Scientist: A histidine sits on a strand of our target, a Clostridium acetyltransferase, with several side chains of the starting nanobody gathered around it.

The target sequence: MAEIKEGNHKFYIGADEDNIKAVVTYMDSGENNIILDHTFVSPELRGKNIGQQLVKRVVDFARQHNKKIIPQCWFAEEEFVSHKEYEDVWFK

The starting nanobody: QVQLQESGGGLVQAGGSLRLSCAASGSDFELIVVDWDRQAPGKQRELVATIEYFGETRYADSVKGRFTISRDNAKNTVYLQMNSLKPEDTAVYYCNALVLSSSNKFEPYWGQGTQVTVSS

This is the structural model for those sequences.
Amino acid sequence: MAEIKEGNHKFYIGADEDNIKAVVTYMDSGENNIILDHTFVSPELRGKNIGQQLVKRVVDFARQHNKKIIPQCWFAEEEFVSHKEYEDVWFK
Amino acid sequence: QVQLQESGGGLVQAGGSLRLSCAASGSDFELIVVDWDRQAPGKQRELVATIEYFGETRYADSVKGRFTISRDNAKNTVYLQMNSLKPEDTAVYYCNALVLSSSNKFEPYWGQGTQVTVSS
């Protein structure tokens, strides 16, 4: 199982921030929200639920820091729609 | 540093066409994911189309068959061809991108938006 690492306004899979194979990025939106703005998974990692794991990692981060998430990428929006357990951090 | 600049918006009659451009400028970068979003007055911002580095595209159901996203890597420009426009397509259109720098860092960038107005 690939280890998700924390970077500057991102979570990623890869040896380090200079060798990323999959990534989710976010931006601060005021004091209490973050915008989940992009996900990218290299073709070699597709079909292994990596994107889902990255979104969950952002959800865990938001819970830990009392933030809400504005999903502004297609993949993340679909994950929030399909996961009732993410409602606690979903900024609608 | 990367900058995104949208252009090509304007006023058009229903049934007409516009082509939006999102030009990226800077040194030693690649556009990895580029999205077009739109926001109409009083409505939530919605995703319209996306194109990935390897060419995979996706569209909102409301624009499928009418809009086409494409990219010109030589010009670092992504286009949104909008055909068969409807008054419901009236909005500010934004591009945003996940960029890979020459140092292999992924960074998000956002454009300022361009107004599209479709008259009935």
């Amino acid at each position: 199982m690939a280890e998700i690492k924390e970077g500057n306004h991102k979570f990623y899979i890869g040896a380090d921030e200079d060798n990323i194979k999959a990534v989710v990025t976010y931006m601060d939106s005021g004091e209490n929200n973050i915008i989940l703005d992009h996900t990218f998974v290299s073709p070699e990692l597709r079909g292994k639920n990596i994107g889902q794991q990255l979104v969950k990692r952002v959800v865990d981060f938001a819970r830990q820091h009392n933030k809400k998430i504005i999903p502004q990428c297609w993949f993340a929006e679909e994950e929030f729609v399909s996961h009732k357990e993410y409602e606690d951090v979903w900024f609608k | 540093q990367v900058q995104l600049q949208e252009s090509g918006g304007g006023l058009v009659q229903a049934g007409g066409s516009l082509r939006l451009s999102c030009a990226a400028s800077g040194s030693d970068f690649e556009l990895i994911v580029v999205d077009w979003d739109r926001q109409a007055p009083g409505k939530q911002r919605e995703l319209v189309a996306t194109i990935e580095y390897f060419g995979e595209t996706r569209y909102a159901d409301s624009v499928k068959g009418r809009f086409t996203i494409s990219r010109d890597n030589a010009k670092n420009t992504v286009y949104l061809q909008m055909n068969s426009l409807k008054p419901e397509d009236t909005a500010v259109y934004y591009c945003n991108a996940l960029v890979l720098s020459s140092s292999n860092k992924f960074e998000p960038y956002w454009g300022q938006g361009t107004q599209v107005t479709v008259s009935s």

Numbering runs sequentially along each chain, with no antibody scheme. How does the binder sit?

Colleague: That histidine is His38, met by the binder's Val33, Asn96 and Leu98. CDR3 reaches across neighbouring target strands to Asp18, while CDR2 and the framework meet Trp74 on a target helix. All structures here are computed, and each mutation's effect is inferred from the modelled interface rather than measured. Each design is built on and compared with the best so far, the reference.

Scientist: What happens with E52A in CDR2 and L98Q in CDR3?

Colleague: Predicted affinity decreases, so the start remains the reference. There, the binder's Glu52 forms a salt bridge with target Arg46, and its Leu98 rests against target His38, adding a backbone hydrogen bond. The mutant cannot be placed reliably. Removing the charge or making the leucine site polar could each be responsible.

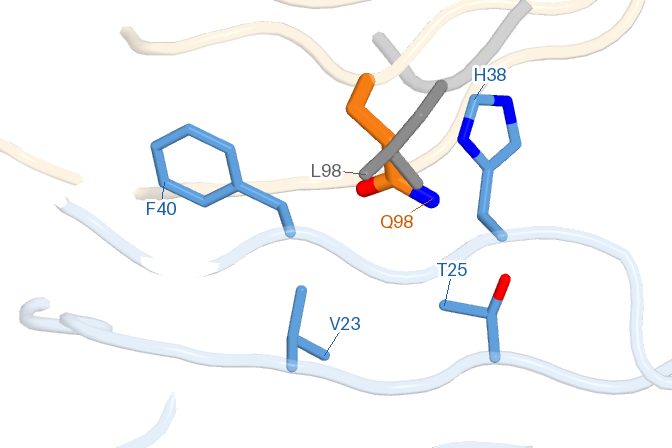
L98Q with target Val23, Thr25, His38 and Phe40, showing the old side chain in gray, the new one in orange and target residues in blue. The close-ups each come from a single predicted structure, whose polar contacts are dashed; the text counts only contacts that most of the models share.

Scientist: And K105R with E107D, both in CDR3?

Colleague: That is a predicted gain, and both carry forward. The binder's Lys105 pairs with target Asp18, whereas arginine bridges Glu17 and Asp18, despite lying near the target's positive Lys10. Binder Glu107 has no consistent partner, but the shorter aspartate forms a salt bridge with Lys10. Better charge pairing is a plausible cause, though this design does not separate the mutations.

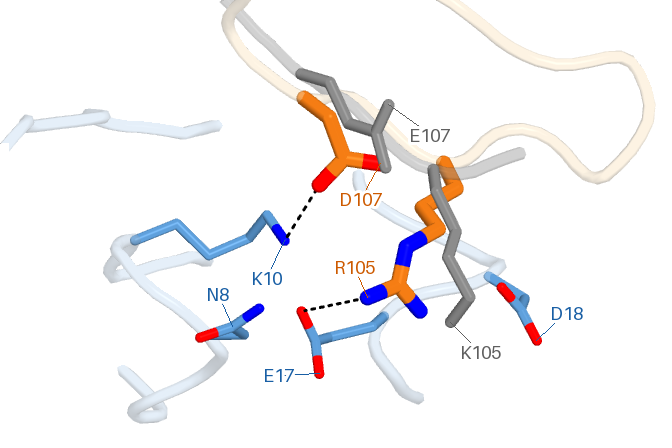
K105R and E107D with target Asn8, Lys10, Glu17 and Asp18.

Scientist: What about A97N and L98T, early in CDR3?

Colleague: Predicted binding is greatly reduced, and neither is kept. In the reference, binder Ala97 only grazes target His38, while Leu98 lies against it. No dependable pose emerges for the mutant, so it is only an inference that polar replacements suit this spot poorly.

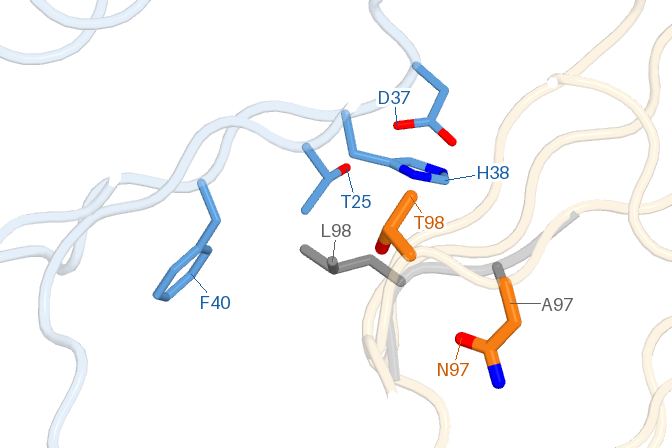
L98T and A97N, laid onto the earlier design's pose, with target Thr25, Asp37, His38 and Phe40.

Scientist: How do N96K and F106L fare in the same loop?

Colleague: Predicted binding is essentially unchanged, so the reference stands. Binder Asn96 hydrogen-bonds to target His38; lysine instead lies along Asp37 and His38 and bonds to the backbone of Gln72. Leucine at binder position 106 covers the same target patch as phenylalanine: Ile20, Val23 and Phe40. That patch may accept either hydrophobic side chain, unless the two mutations offset each other.

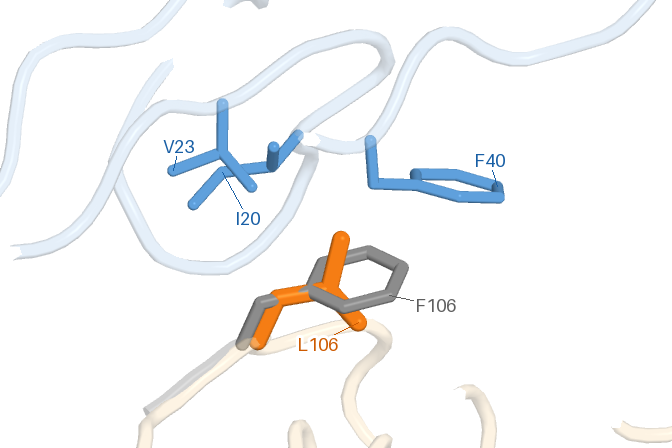
F106L with target Ile20, Val23 and Phe40.

Scientist: What does P108S do, late in CDR3?

Colleague: Predicted affinity increases greatly, making this the reference. Proline simply rests on target Thr25. Serine keeps that contact and adds hydrogen bonds to target Asp37 and His38, although binder Asn96 loses its bond to the histidine. Proline cannot donate a hydrogen bond, so a small residue that can probably suits this polar cluster better.

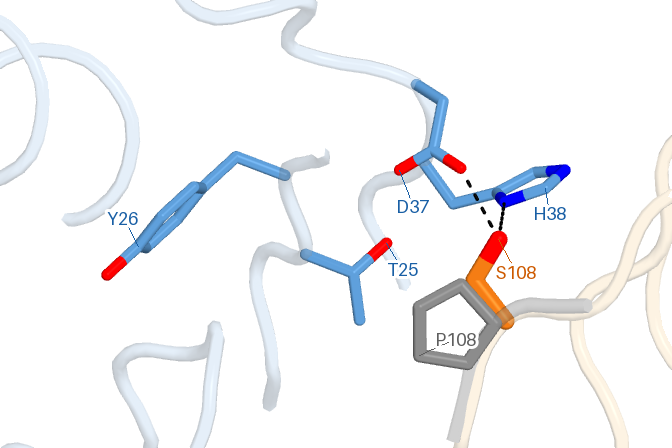
P108S with target Thr25, Tyr26, Asp37 and His38.

Scientist: And N96S?

Colleague: It is predicted to be tolerated, with no real gain, and is not adopted. In this reference, binder Asn96 only brushes target Asp37 and His38, and serine merely brushes His38. Nearby, binder Ser108 trades its bond to target Asp37 for one to Thr25. The asparagine apparently has little to lose here.

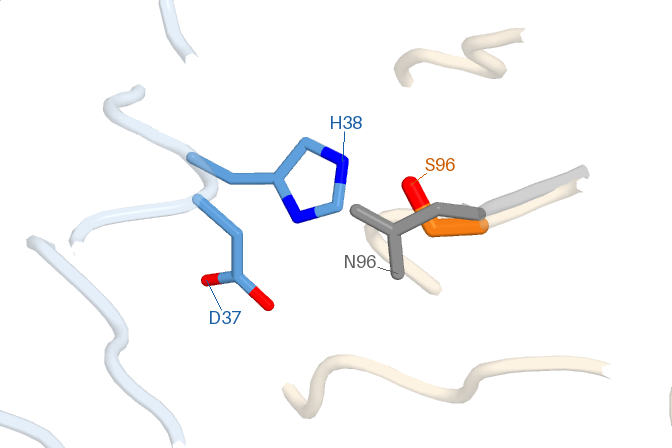
N96S with target Asp37 and His38.

Scientist: What comes of S108T?

Colleague: A predicted loss, so serine stays. Threonine hydrogen-bonds to target Thr25 and His38, but only leans against Asp37, where serine makes a hydrogen bond. Its extra methyl group may fit the cluster less comfortably. The missing bond alone is a doubtful explanation, because the N96S design also loses it without a predicted cost.

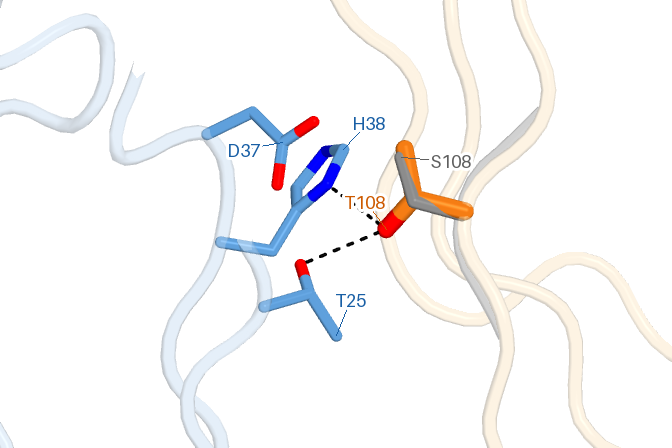
S108T with target Thr25, Asp37 and His38.

Scientist: Over in CDR2, what about T50I?

Colleague: It is expected to hurt, and threonine is retained. Both side chains lie against target Trp74, but with isoleucine the binder's framework Leu47 loses contact with target Cys73. The larger residue may nudge the surfaces apart. Making a side chain more hydrophobic beside an aromatic ring does not guarantee a better fit.

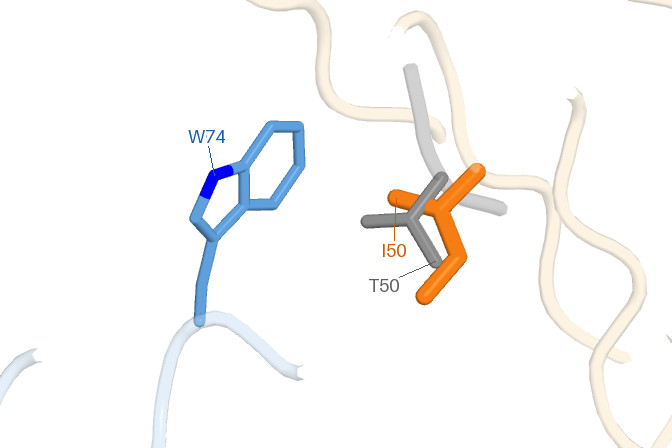
T50I with target Trp74.

Scientist: Suppose we combine L98G and R105K?

Colleague: Predicted binding is reduced, and the reference holds. Binder Leu98 covers target His38 and Phe40, whereas glycine offers only a backbone hydrogen bond to His38. Lysine loses the arginine's salt bridges to target Glu17 and Asp18 while staying near the like-charged Lys10. Binder Ile32 also leaves target Phe40. Lost packing and lost charge pairing could both contribute.

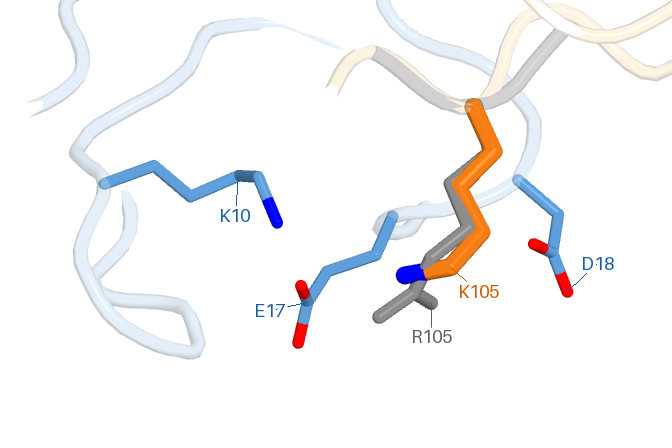
R105K with target Lys10, Glu17 and Asp18.

Scientist: And R105K by itself?

Colleague: The predicted loss is large, so arginine stays. Lysine touches target Asp18 but makes neither salt bridge. This isolates binder position 105 and suggests that positive charge is not enough: arginine's broad guanidinium group can span both acids. The contacts do not clearly explain why the loss is smaller with L98G alongside.

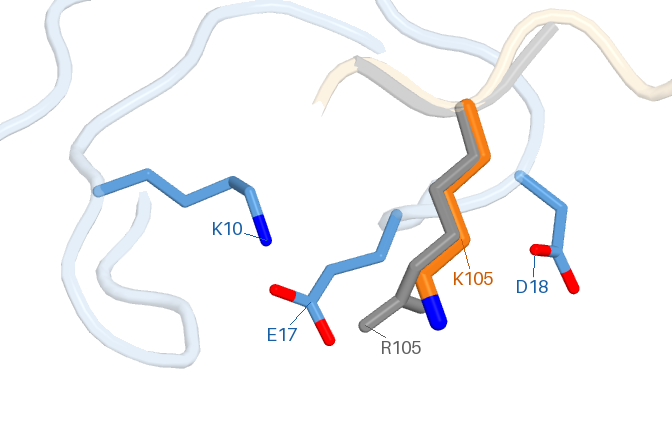
R105K beside the target's Lys10, Glu17 and Asp18.

Scientist: What of R58W in CDR2 with N104M in CDR3?

Colleague: The pair is predicted to be very damaging and is dropped. Binder Arg58 lies against target Trp74 and forms a salt bridge with Glu78; tryptophan preserves only the packing. Methionine retains the binder's backbone bond from position 104 to target Ile20 and adds contact with Asn19. The lost salt bridge is the likelier cause, but it is not isolated.

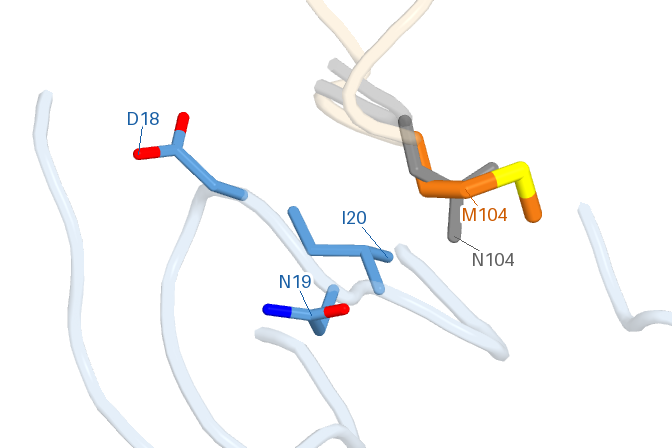
N104M with target Asp18, Asn19 and Ile20.

Scientist: How about V33I in CDR1 with N104G?

Colleague: Predicted binding is improved, and both enter the reference. Isoleucine, like valine, sits against target His38. Glycine gives up the backbone bond to target Ile20 and only skims the stretch from Glu17 to Ile20. Isoleucine might fill space better, or glycine might ease the loop's turn, but the contacts themselves do not account for the gain.

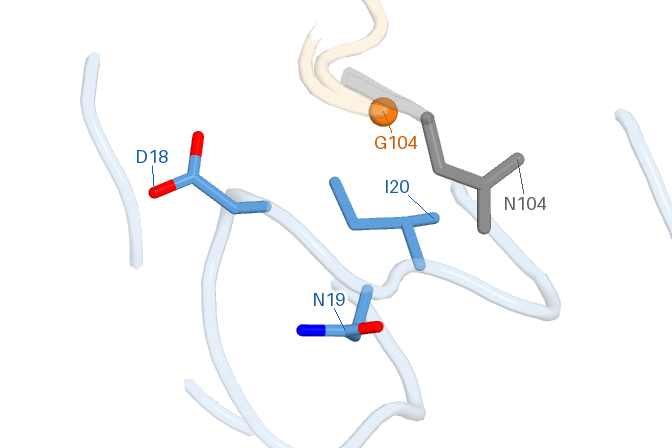
N104G with target Asp18, Asn19 and Ile20.

Scientist: What follows from F54D in CDR2 and N96Y?

Colleague: Together they are expected to help, and this becomes the reference. Binder position 54 has no stable target contact before or after. Binder Asn96, here bonded to target Asp37, gives way to a tyrosine that lies across Asp37 and His38 and hydrogen-bonds to the Gln72 backbone. Binder Tyr53 also gains contact with target Phe40. It is tempting to credit Tyr96, but lysine makes similar contacts in the N96K design without a gain, and F54D could act indirectly.

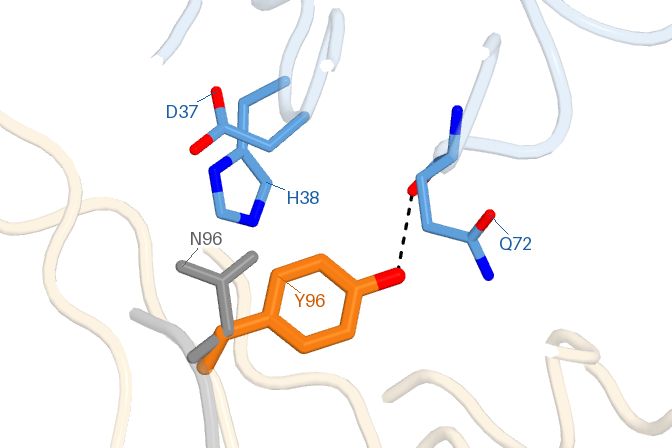
N96Y with target Asp37, His38 and Gln72.

Scientist: And R58L together with R105Y?

Colleague: Predicted affinity decreases sharply, so both arginines remain. Leucine still touches target Trp74, and tyrosine rests against target Glu17, but the salt bridges to Glu78, Glu17 and Asp18 all vanish. Neutral packing seems a poor substitute for charge pairing at these acidic patches, though each mutation's share is unknown.

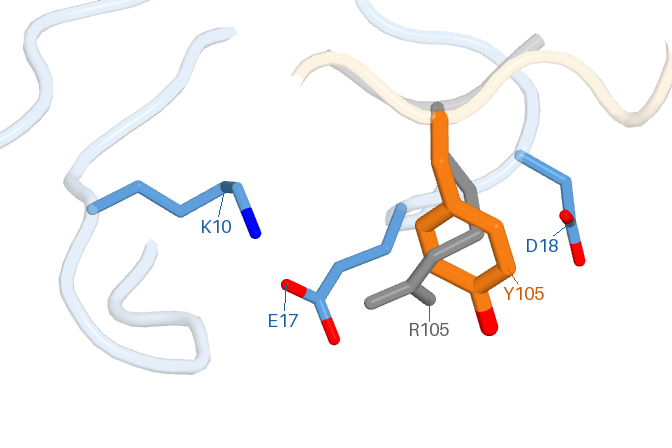
R105Y with target Lys10, Glu17 and Asp18.

Scientist: What is the prediction for T50I with Y96W?

Colleague: A large predicted loss, leaving the reference as it is. Binder Thr50 now hydrogen-bonds to target Trp74, and binder Tyr96 to the backbone of target Gln72. Both replacements remove a hydroxyl and add bulk, so crowding or lost bonds are plausible, but the mutant's placement is too uncertain to tell. T50I is already unfavorable alone on an earlier reference, so tryptophan's role is unclear.

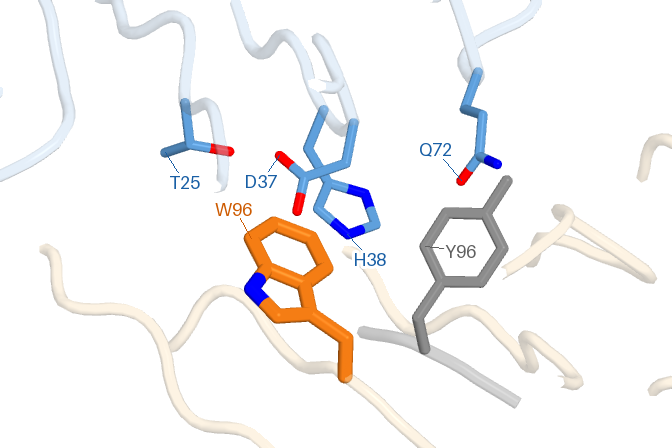
Y96W with target Thr25, Asp37, His38 and Gln72.

Scientist: What about I33F in CDR1 and S103M in CDR3?

Colleague: They are expected to hurt badly, and neither carries forward. Binder Ile33 sits against target His38, while binder Ser103 hardly reaches target Asp18. With no trustworthy pose, the new contacts are unknown. One guess is that a phenyl ring is too large for the occupied space around the histidine.

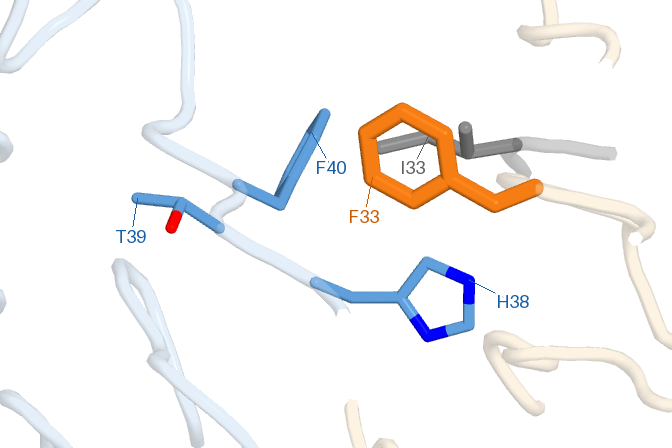
I33F with target His38, Thr39 and Phe40.

Scientist: How does R58K compare?

Colleague: Predicted affinity stays about the same, and the reference keeps arginine. Lysine reproduces both the packing on target Trp74 and the salt bridge to Glu78. Unlike binder position 105, this one seems content with either long, positive side chain, perhaps because it has just one acid to reach.

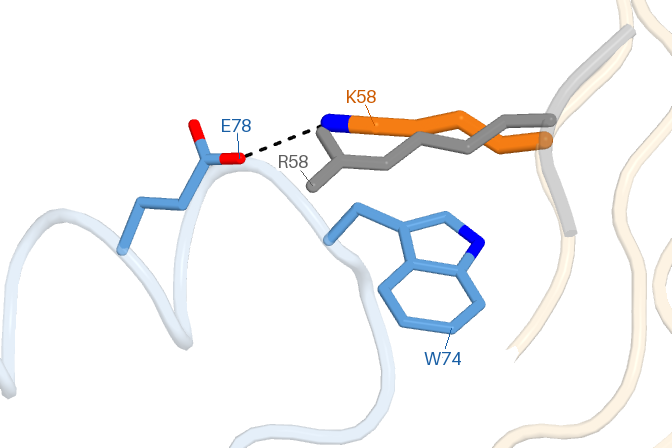
R58K with target Trp74 and Glu78.

Scientist: And Y96N with S108P, restoring the starting residues there?

Colleague: Predicted binding is much reduced, so neither is restored. Asparagine bonds to target His38 but lacks tyrosine's packing and its reach to Gln72. Proline touches target Thr25 without serine's hydrogen bonds to Thr25 and His38. This agrees with the effect of P108S alone, though it does not reveal tyrosine's separate worth.

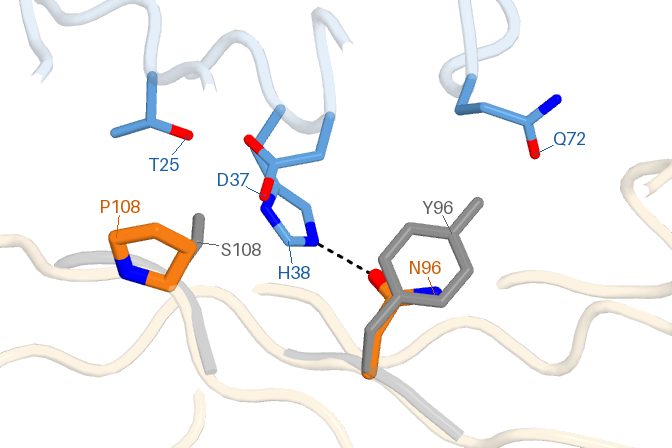
S108P and Y96N with target Thr25, Asp37, His38 and Gln72.

Scientist: What do L98H and S108A do?

Colleague: They are predicted to be strongly damaging and are set aside. The new histidine bonds to target Asp37 and touches His38, but lacks leucine's contact with Phe40. Alanine, having no hydroxyl, loses serine's bonds to target Thr25 and His38 and finds no lasting partner. The new polar contact apparently cannot compensate, and contacts shift as far away as the framework.

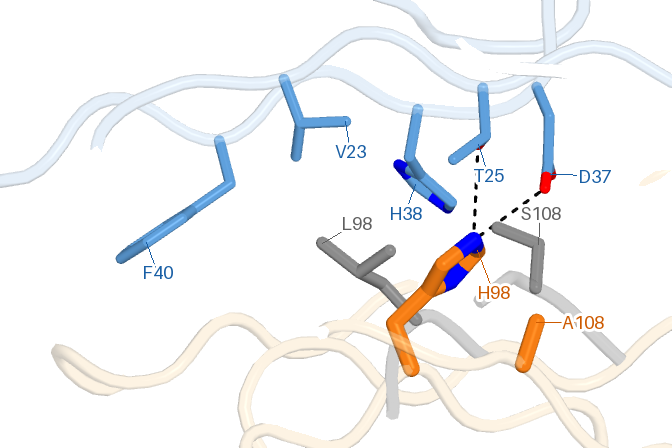
L98H and S108A with target Val23, Thr25, Asp37, His38 and Phe40.

Scientist: Which design comes out best overall?

Colleague: The one carrying V33I, F54D, N96Y, N104G, K105R, E107D and P108S. It shows a large predicted gain over the start, with a confidently modelled interface.

Its sequence: QVQLQESGGGLVQAGGSLRLSCAASGSDFELIIVDWDRQAPGKQRELVATIEYDGETRYADSVKGRFTISRDNAKNTVYLQMNSLKPEDTAVYYCYALVLSSSGRFDSYWGQGTQVTVSS

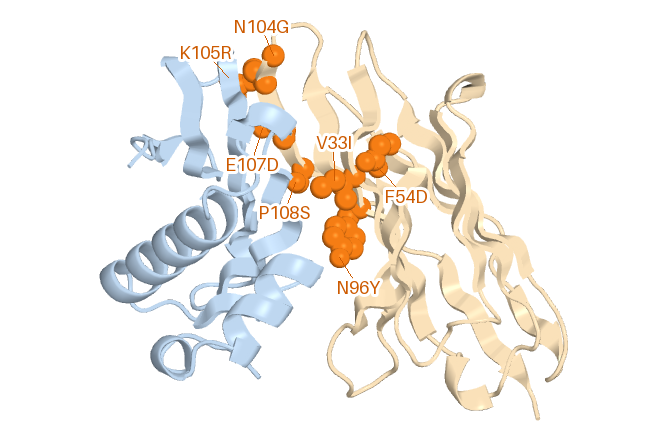
The whole final complex, with the target pale blue, the binder pale orange and side chains that differ from the start as orange spheres.

Scientist: So what does this target want from a binder?

Colleague: The predictions favor surrounding target His38 with both packing and hydrogen bonds. The clearest preference there is serine at binder position 108, facing the target's Thr25, Asp37 and His38. The best design adds aliphatic residues at 33 and 98 and tyrosine at 96, although their support comes from paired mutations. It also keeps a hydrophobic residue at 106 against target Ile20, Val23 and Phe40.

Farther out, they favor arginine at binder position 105 for target Glu17 and Asp18, possibly aided by aspartate at 107 for target Lys10. Beside target Trp74, they favor threonine at binder position 50 and arginine or lysine at 58 to reach target Glu78.

They argue against proline or threonine at 108, lysine at 105 and isoleucine at 50. Less certainly, since the mutations come in pairs, they also disfavor removing the charge at 58, replacing leucine at 98 with glycine or a polar residue, and introducing phenylalanine at 33 or tryptophan at 96.